Mutational analysis of a minibinder against an HTH lysR-type domain-containing protein

Target, an HTH lysR-type domain-containing protein from Verrucomicrobiota: MRPHRRDVLMKPILDSHKLLAFVTLARCGSFTQTANELFLTQSAVSHAIKSLEMELECRLFDRLGRKVCLTPAGKRLLDHARRILDEMQHARASVKTLFIDKSSGPSDQEHPWPKVAVE

Starting minibinder: SSREEKIREIARRLEDKLNDFEDNTEDIERNKNAPEAKKKALVKELAETLIEIFEILEELIKEMAQ

Co-folded model of the target and the binder:
Amino acid sequence: MRPHRRDVLMKPILDSHKLLAFVTLARCGSFTQTANELFLTQSAVSHAIKSLEMELECRLFDRLGRKVCLTPAGKRLLDHARRILDEMQHARASVKTLFIDKSSGPSDQEHPWPKVAVE
Amino acid sequence: SSREEKIREIARRLEDKLNDFEDNTEDIERNKNAPEAKKKALVKELAETLIEIFEILEELIKEMAQ
């Protein structure tokens, strides 16, 4: 028997970052505000969105003028993305409580994985 | 019609997997006092379900974009 040695447990974290950038941009309508909320540069947010659109082979936003708006595909993705990120946050909290023995006091170390580190 | 039926089927699979993920989370909550081996198995199952969710999501959006 040849065991498969790929570590599948790490992939969802990477995908969740692009999804978080997408959901945040859809709410804010502004690359600048999204970058500020996520503690990223505008180019990092733009790259995450372009990468997601390339992977999905479709546009998720129309970039007309200064505002960005969802395409029909973007609207459908948003509905699923919101539920996925919400359930990931609940699951992360549950997993953390599963291994509590002598946990230190809570602080920024309990932030959800879908977000970048925040003060 | 056929393409729309395919989209509906993929969406149904996604919703089913999201329901499985919610069930996995509830199992985690119910097993705070379980042996470490069972806790690790539950976390592994949760992660595997999440990977499937992202795979089905990608399939769904690609199909809708065609």

All structures and changes in binding were computational predictions rather than measurements.

1. L14Y, F21I, K39Y and M64H, made in the starting design as the first baseline, were predicted to impair binding greatly. In the binder's first helix, Leu14 had touched target His80, and Phe21 had covered target Glu87, Met88 and Ala91. In its second, Lys39 had hydrogen-bonded to the backbone of target Leu98, and Met64 had met target Arg76. The variant could not be placed reliably, leaving the cause unresolved.

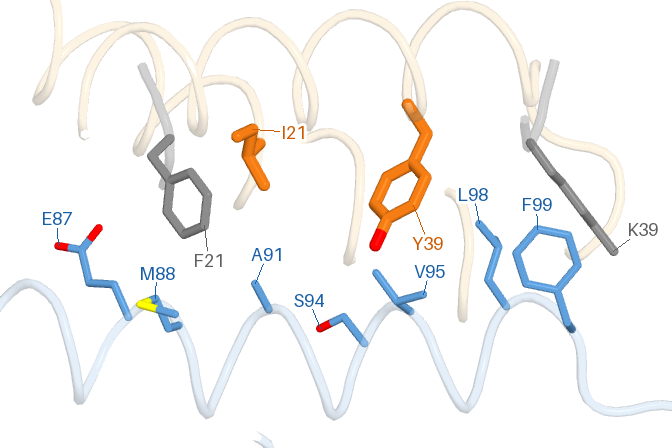
K39Y and F21I overlaid on the baseline near target Met88, Ala91, Leu98 and Phe99, with old side chains gray, new ones orange and target residues blue. The close-ups each come from a single predicted structure, whose polar contacts are dashed; the text counts only contacts that most of the models share.

2. With E29L and M64E, predicted binding was far weaker. Leucine could not reproduce the hydrogen bond from binder Glu29 to target Ser94. Glutamate at position 64 might in principle have paired with target Arg76, but no dependable complex emerged to support this.

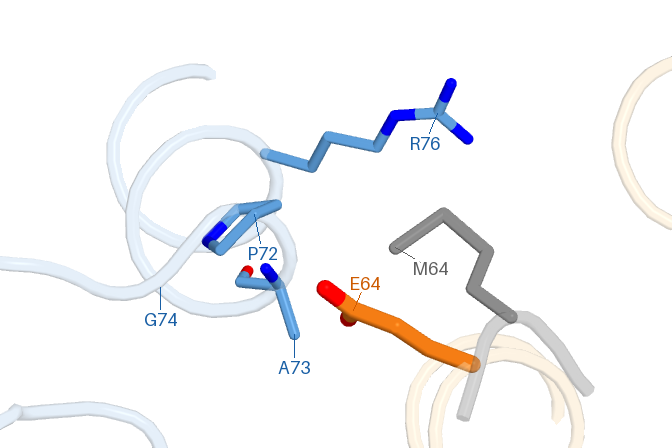
M64E overlaid on the baseline near target Ala73 and Arg76.

3. E15R, F21H, E58T and L60V were expected to hurt binding severely. Binder Glu15 had formed a salt bridge with target Arg83, which an arginine would probably repel. The other mutations made Phe21 more polar, shortened Leu60 beside target His80 and removed a negative charge near target Glu55. The binding mode became uncertain.

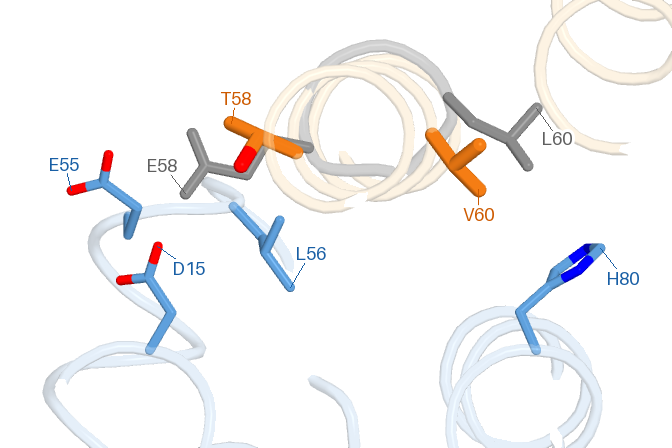
E58T and L60V overlaid on the baseline near target Glu55, Leu56 and His80.

4. The pair T25I and I51S was predicted to diminish binding sharply. Binder Thr25 had rested against target Ala91, whereas Ile51 had no persistent target contact. Isoleucine may have crowded the former site, or serine may have loosened the binder's fold; without a reliable complex, these could not be distinguished.

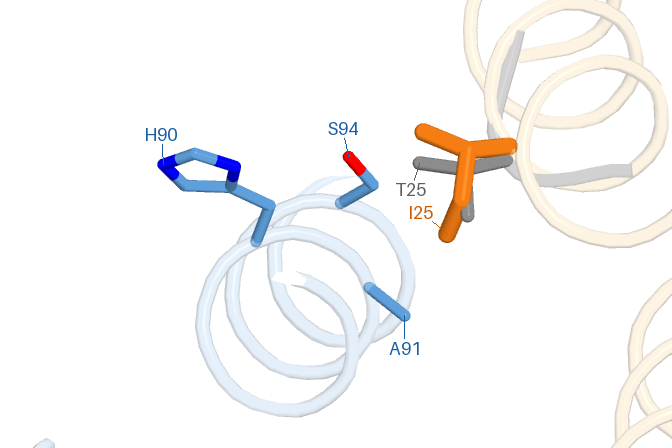
T25I overlaid on the baseline near target His90, Ala91 and Ser94.

5. I28W and I53M gave much weaker predicted binding. Binder Ile28 had lain against target Ser94 and Leu98, and Ile53 against target Ile84. Both replacements remained hydrophobic, so shape, such as the bulk of tryptophan, was a plausible problem, although the variant's placement was too uncertain to tell.

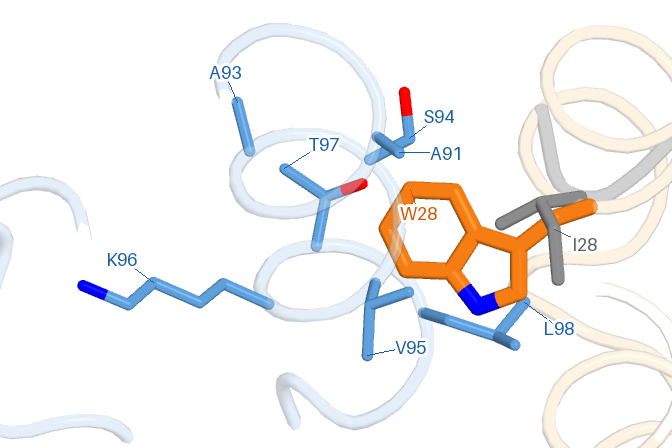
I28W overlaid on the baseline near target Ser94, Val95 and Leu98.

6. L50E, in the binder's second helix, was predicted to improve binding. Glutamate touched target Met88 as leucine had, presumably through the hydrocarbon part of its side chain. Binder Ile53 also reached Met88, while Lys39 lost contact with target Phe99. These small shifts did not clearly explain the gain. The variant became the baseline.

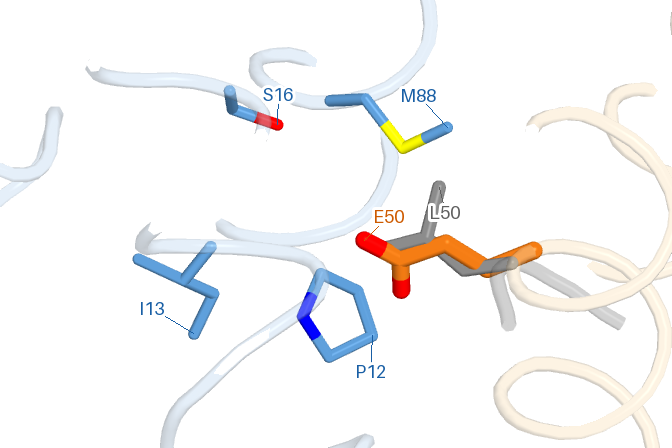
L50E near target Pro12, Ile13, Ser16 and Met88.

7. I28K with M64L was expected to hurt binding considerably, and yielded no trustworthy complex. Binder Ile28 had sat against target Ser94, Val95 and Leu98, a largely nonpolar patch likely to suit lysine poorly. Leucine also replaced the flexible Met64 beside target Arg76, so neither mutation could be singled out.

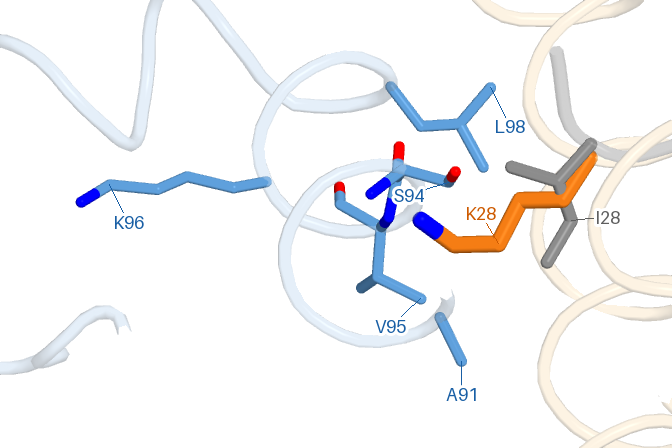
I28K overlaid on the baseline near target Ser94, Val95 and Leu98.

8. Predicted binding fell steeply with E15W, E50D, E58N and I61Y. Binder Glu15 had only grazed target Arg83 in this baseline. Glu50 and Glu58, which touched target Met88 and Leu56 respectively, were shortened, while a larger, more polar ring replaced Ile61 against target Leu56, Arg76 and Leu77. No new contacts could be established with confidence.

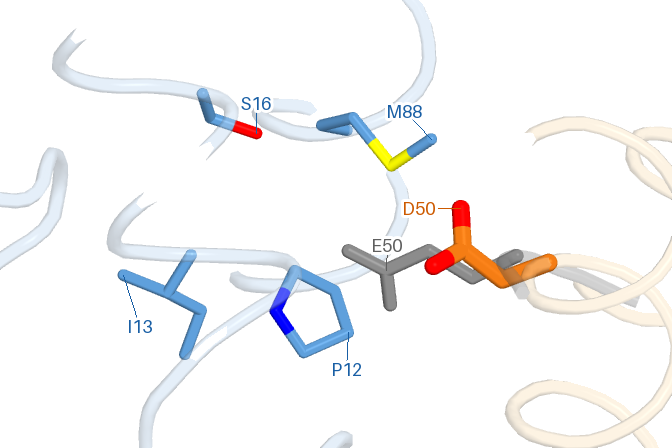
E50D overlaid on the baseline near target Ser16 and Met88.

9. L18E and L60H were predicted to impair binding strongly. Binder Leu18 had leaned on target Arg83 and Ile84, and Leu60 on target His80. Polar replacements may have been costly to bury there, even with Arg83 nearby, but the variant had no well-defined position on the target.

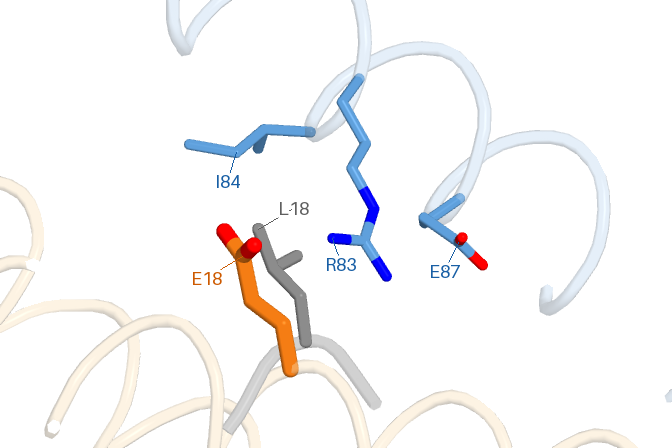
L18E overlaid on the baseline near target Arg83, Ile84 and Glu87.

10. For E36K, K39R, E50M and F54D, predicted binding was much weaker. Binder Phe54 had nestled among target Pro12, Asp15, Ser16, Leu19, Ile84 and Met88; aspartate removed that ring and probably brought like charges together. E36K reversed a charge that had paired with target Lys102, and the remaining mutations altered side chains touching target Leu98 and Met88. The resulting complex was too uncertain to apportion the loss.

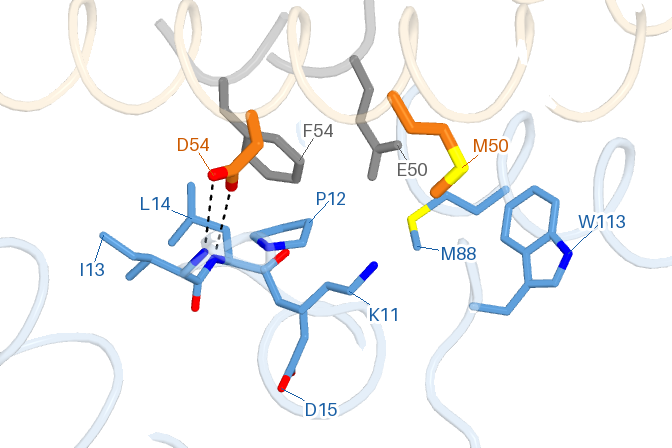
F54D and E50M near target Pro12, Leu14, Asp15 and Met88.

11. N19D and K62R were predicted to boost binding. At binder position 19, a hydrogen bond to target Arg83 became a salt bridge, plausibly a benefit of adding charge without changing size. Arg62 hydrogen-bonded to the backbone of target Glu55, replacing the contacts of Lys62 with target Leu56 and Glu57, including a salt bridge to the latter. Their contributions were not separated, and both entered the baseline.

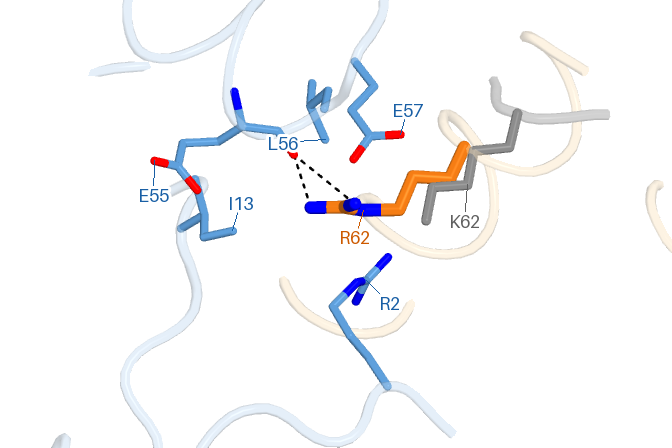
K62R near target Glu55, Leu56 and Glu57.

12. E15D and I61F gave weaker predicted binding. Binder Asp15 kept the salt bridge to target Arg83, and Phe61 extended beyond target Leu56 and Leu77 to Cys58, Ala73 and Arg76. However, binder Phe54 and Leu57 lost target Leu14, and binder Glu58 lost target Ile13. Weaker packing against that loop may have outweighed the ring's added reach.

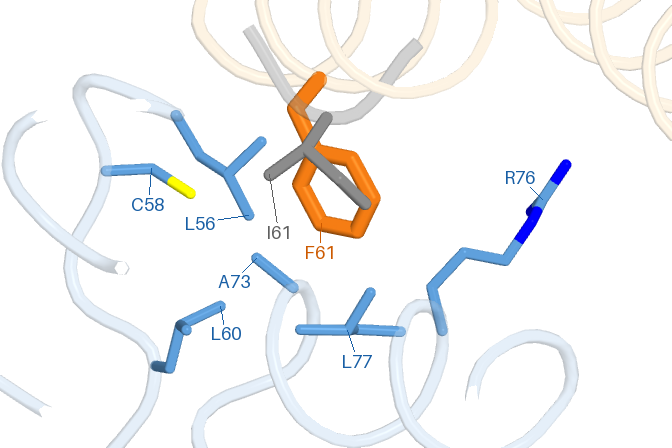
I61F near target Leu56, Cys58, Ala73, Arg76 and Leu77.

13. L18V, E29I, V43P and E50R were expected to hurt binding greatly. Proline, which tends to break helices, replaced binder Val43 against target Val95 and Phe99. The variant also shortened Leu18 beside target Ile84, removed the group that hydrogen-bonded to target His90 and Ser94, and reversed the charge beside target Met88. No credible arrangement was obtained.

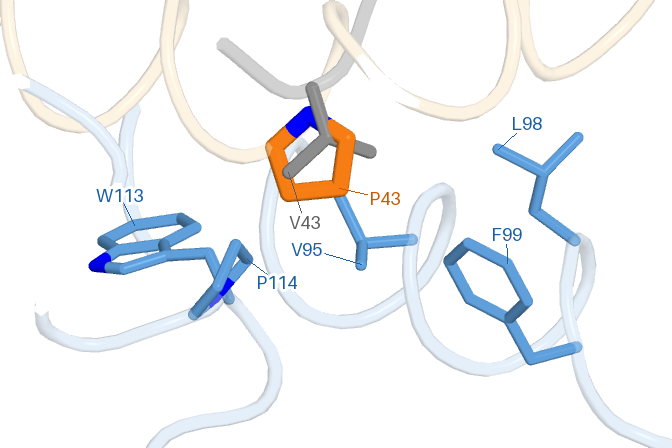
V43P overlaid on the baseline near target Val95, Leu98 and Phe99.

14. E15D combined with F21L was predicted to diminish binding. Binder Asp15 again paired with target Arg83, and Leu21 retained the contacts with target Glu87, Met88 and Ala91. Further along the helix, binder Thr25 lost target His90, and Glu29 lost its hydrogen bonds to target His90 and Ser94. A new salt bridge from binder Glu50 to target Arg92 apparently did not compensate.

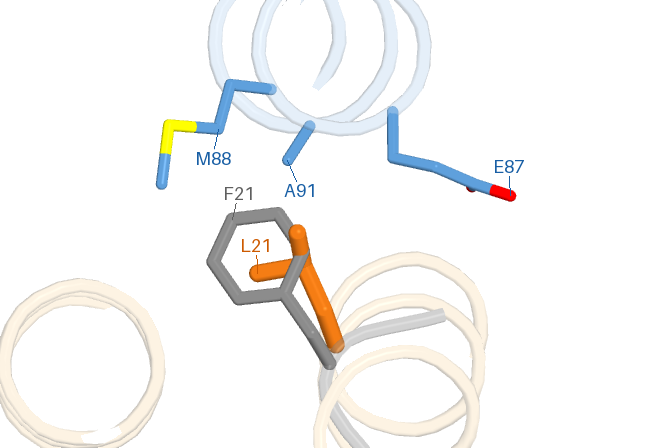
F21L near target Glu87, Met88 and Ala91.

15. With F21L alone, predicted binding was also weaker. Leucine reached the same target residues as phenylalanine, but the hydrogen bond from binder Glu29 to target Ser94 became a simple contact, and binder Phe54 lost target Ile84. The broad ring at position 21 may therefore have helped seat both helices. This mutation could also account for the preceding result without E15D.

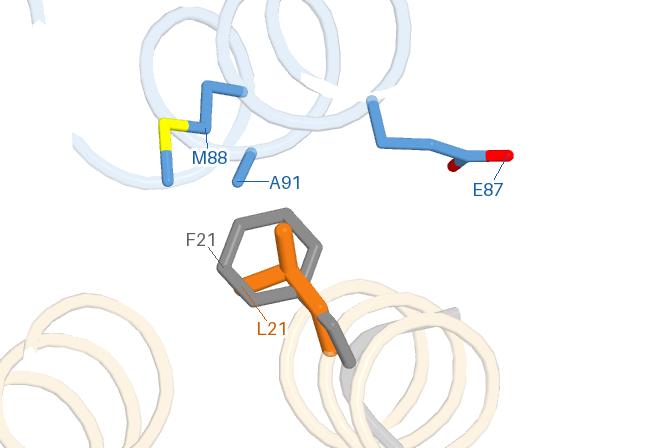
F21L beside target Glu87, Met88 and Ala91.

16. R12D, E15D, E58V and I61F together gave stronger predicted binding. Binder position 12 had no lasting target contact before or after, and Asp15 preserved the salt bridge to target Arg83, although binder Glu22 lost its own. Val58 gave up the hydrogen bonds of Glu58 to the backbone of target Ile13 and Leu14, but offered a nonpolar surface to target Leu14 and Leu56. Phe61 added target Arg76 and His80 to its contacts with Leu56 and Leu77. Comparison with variant 12 implied that R12D, E58V or both had reversed the outcome. All four mutations were carried into the baseline.

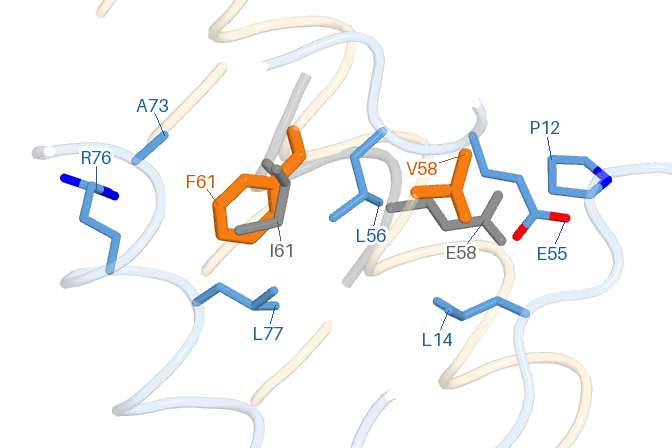
I61F and E58V near target Leu14, Leu56, Arg76 and Leu77.

17. D19W was predicted to impair binding severely. Binder Asp19 had formed a salt bridge with target Arg83, whereas the tryptophan variant could not be positioned reliably. Uncharged asparagine had been tolerated in earlier baselines, so bulk or lost hydrogen bonding probably mattered as well as charge.

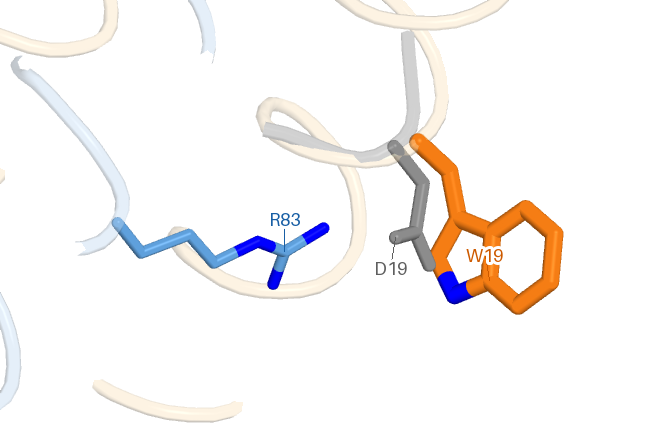
D19W overlaid on the baseline near target Arg83.

18. Predicted binding was far weaker with E29A and L46Y. Binder Ala29 no longer engaged the target, forfeiting the hydrogen bonds to His90 and Ser94. Binder Tyr46 touched target Ala91 as leucine had, gaining no partners for its extra size. Either the lost bonds or crowding could have been responsible.

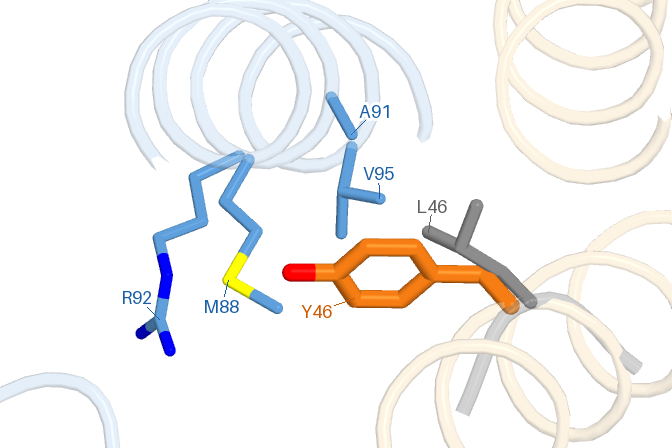
L46Y near target Met88, Ala91, Arg92 and Val95.

19. L14W, K39F, E50H and V58P were expected to hurt binding substantially, and left the binder's placement in doubt. Phenylalanine could not make the hydrogen bond from binder Lys39 to the backbone of target Leu98, and proline probably strained the helix where Val58 had met target Leu14 and Leu56. The other mutations introduced rings beside target His80 and Met88.

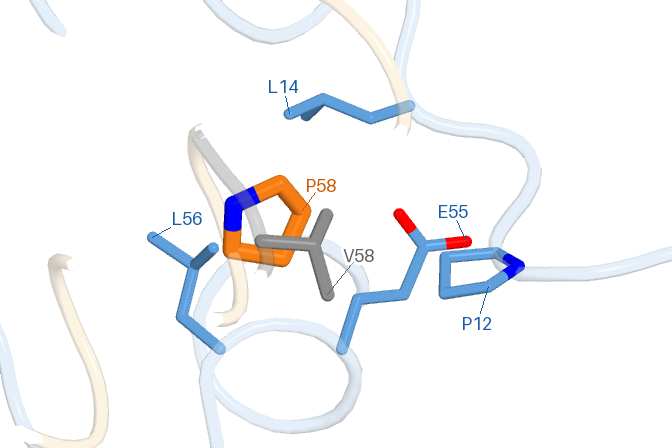
V58P overlaid on the baseline near target Leu14, Glu55 and Leu56.

Variant 16 was the best design overall, carrying R12D, E15D, N19D, L50E, E58V, I61F and K62R. Its interface was modelled with confidence, and its predicted binding was far stronger than that of the starting design.

Final minibinder: SSREEKIREIADRLDDKLDDFEDNTEDIERNKNAPEAKKKALVKELAETEIEIFEILVELFREMAQ

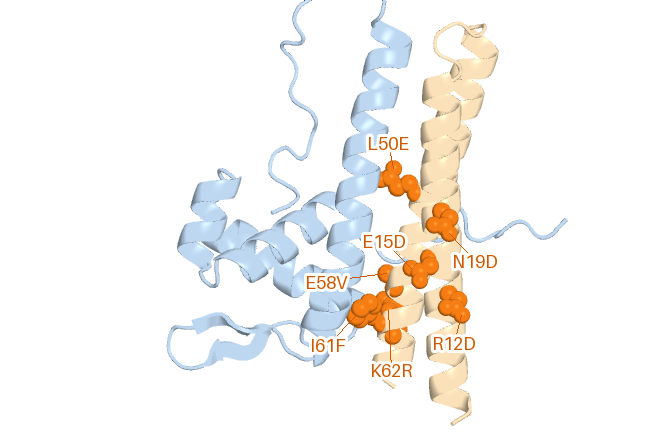
The final complex, with the target pale blue, the binder pale orange and side chains differing from the start shown as orange spheres.

Overall, the predictions favored a hydrophobic binder face along the target helix running from Arg76 to Phe99. Binder Phe21 covered target Met88 and Ala91, where it was preferred to leucine, while binder Phe54 and Leu57 lay against target Leu14, Leu19 and Ile84. Aliphatic binder residues at 14, 18, 28, 43, 46, 53 and 60 completed the face. Binder Val58 and Phe61 met target Leu56, although Phe61 was favored only in a combination that included Asp12 and Val58.

Among polar contacts, the predictions favored acidic binder residues at 15 and 19 facing target Arg83, with Glu29 bonding to target His90 and Ser94. Long basic side chains at binder positions 39 and 62 reached the backbone of target Leu98 and Glu55, respectively. Glutamate was preferred to leucine at binder position 50, for reasons that remained unclear.

The predictions disfavored tryptophan at binder position 19 and leucine at 21. Variants with helical prolines, charges replacing hydrophobic positions 18, 28 or 54, larger rings at 14, 28 or 46, or nonpolar residues at 29 also fared poorly, though each carried several mutations, so the individual effects remained inferences.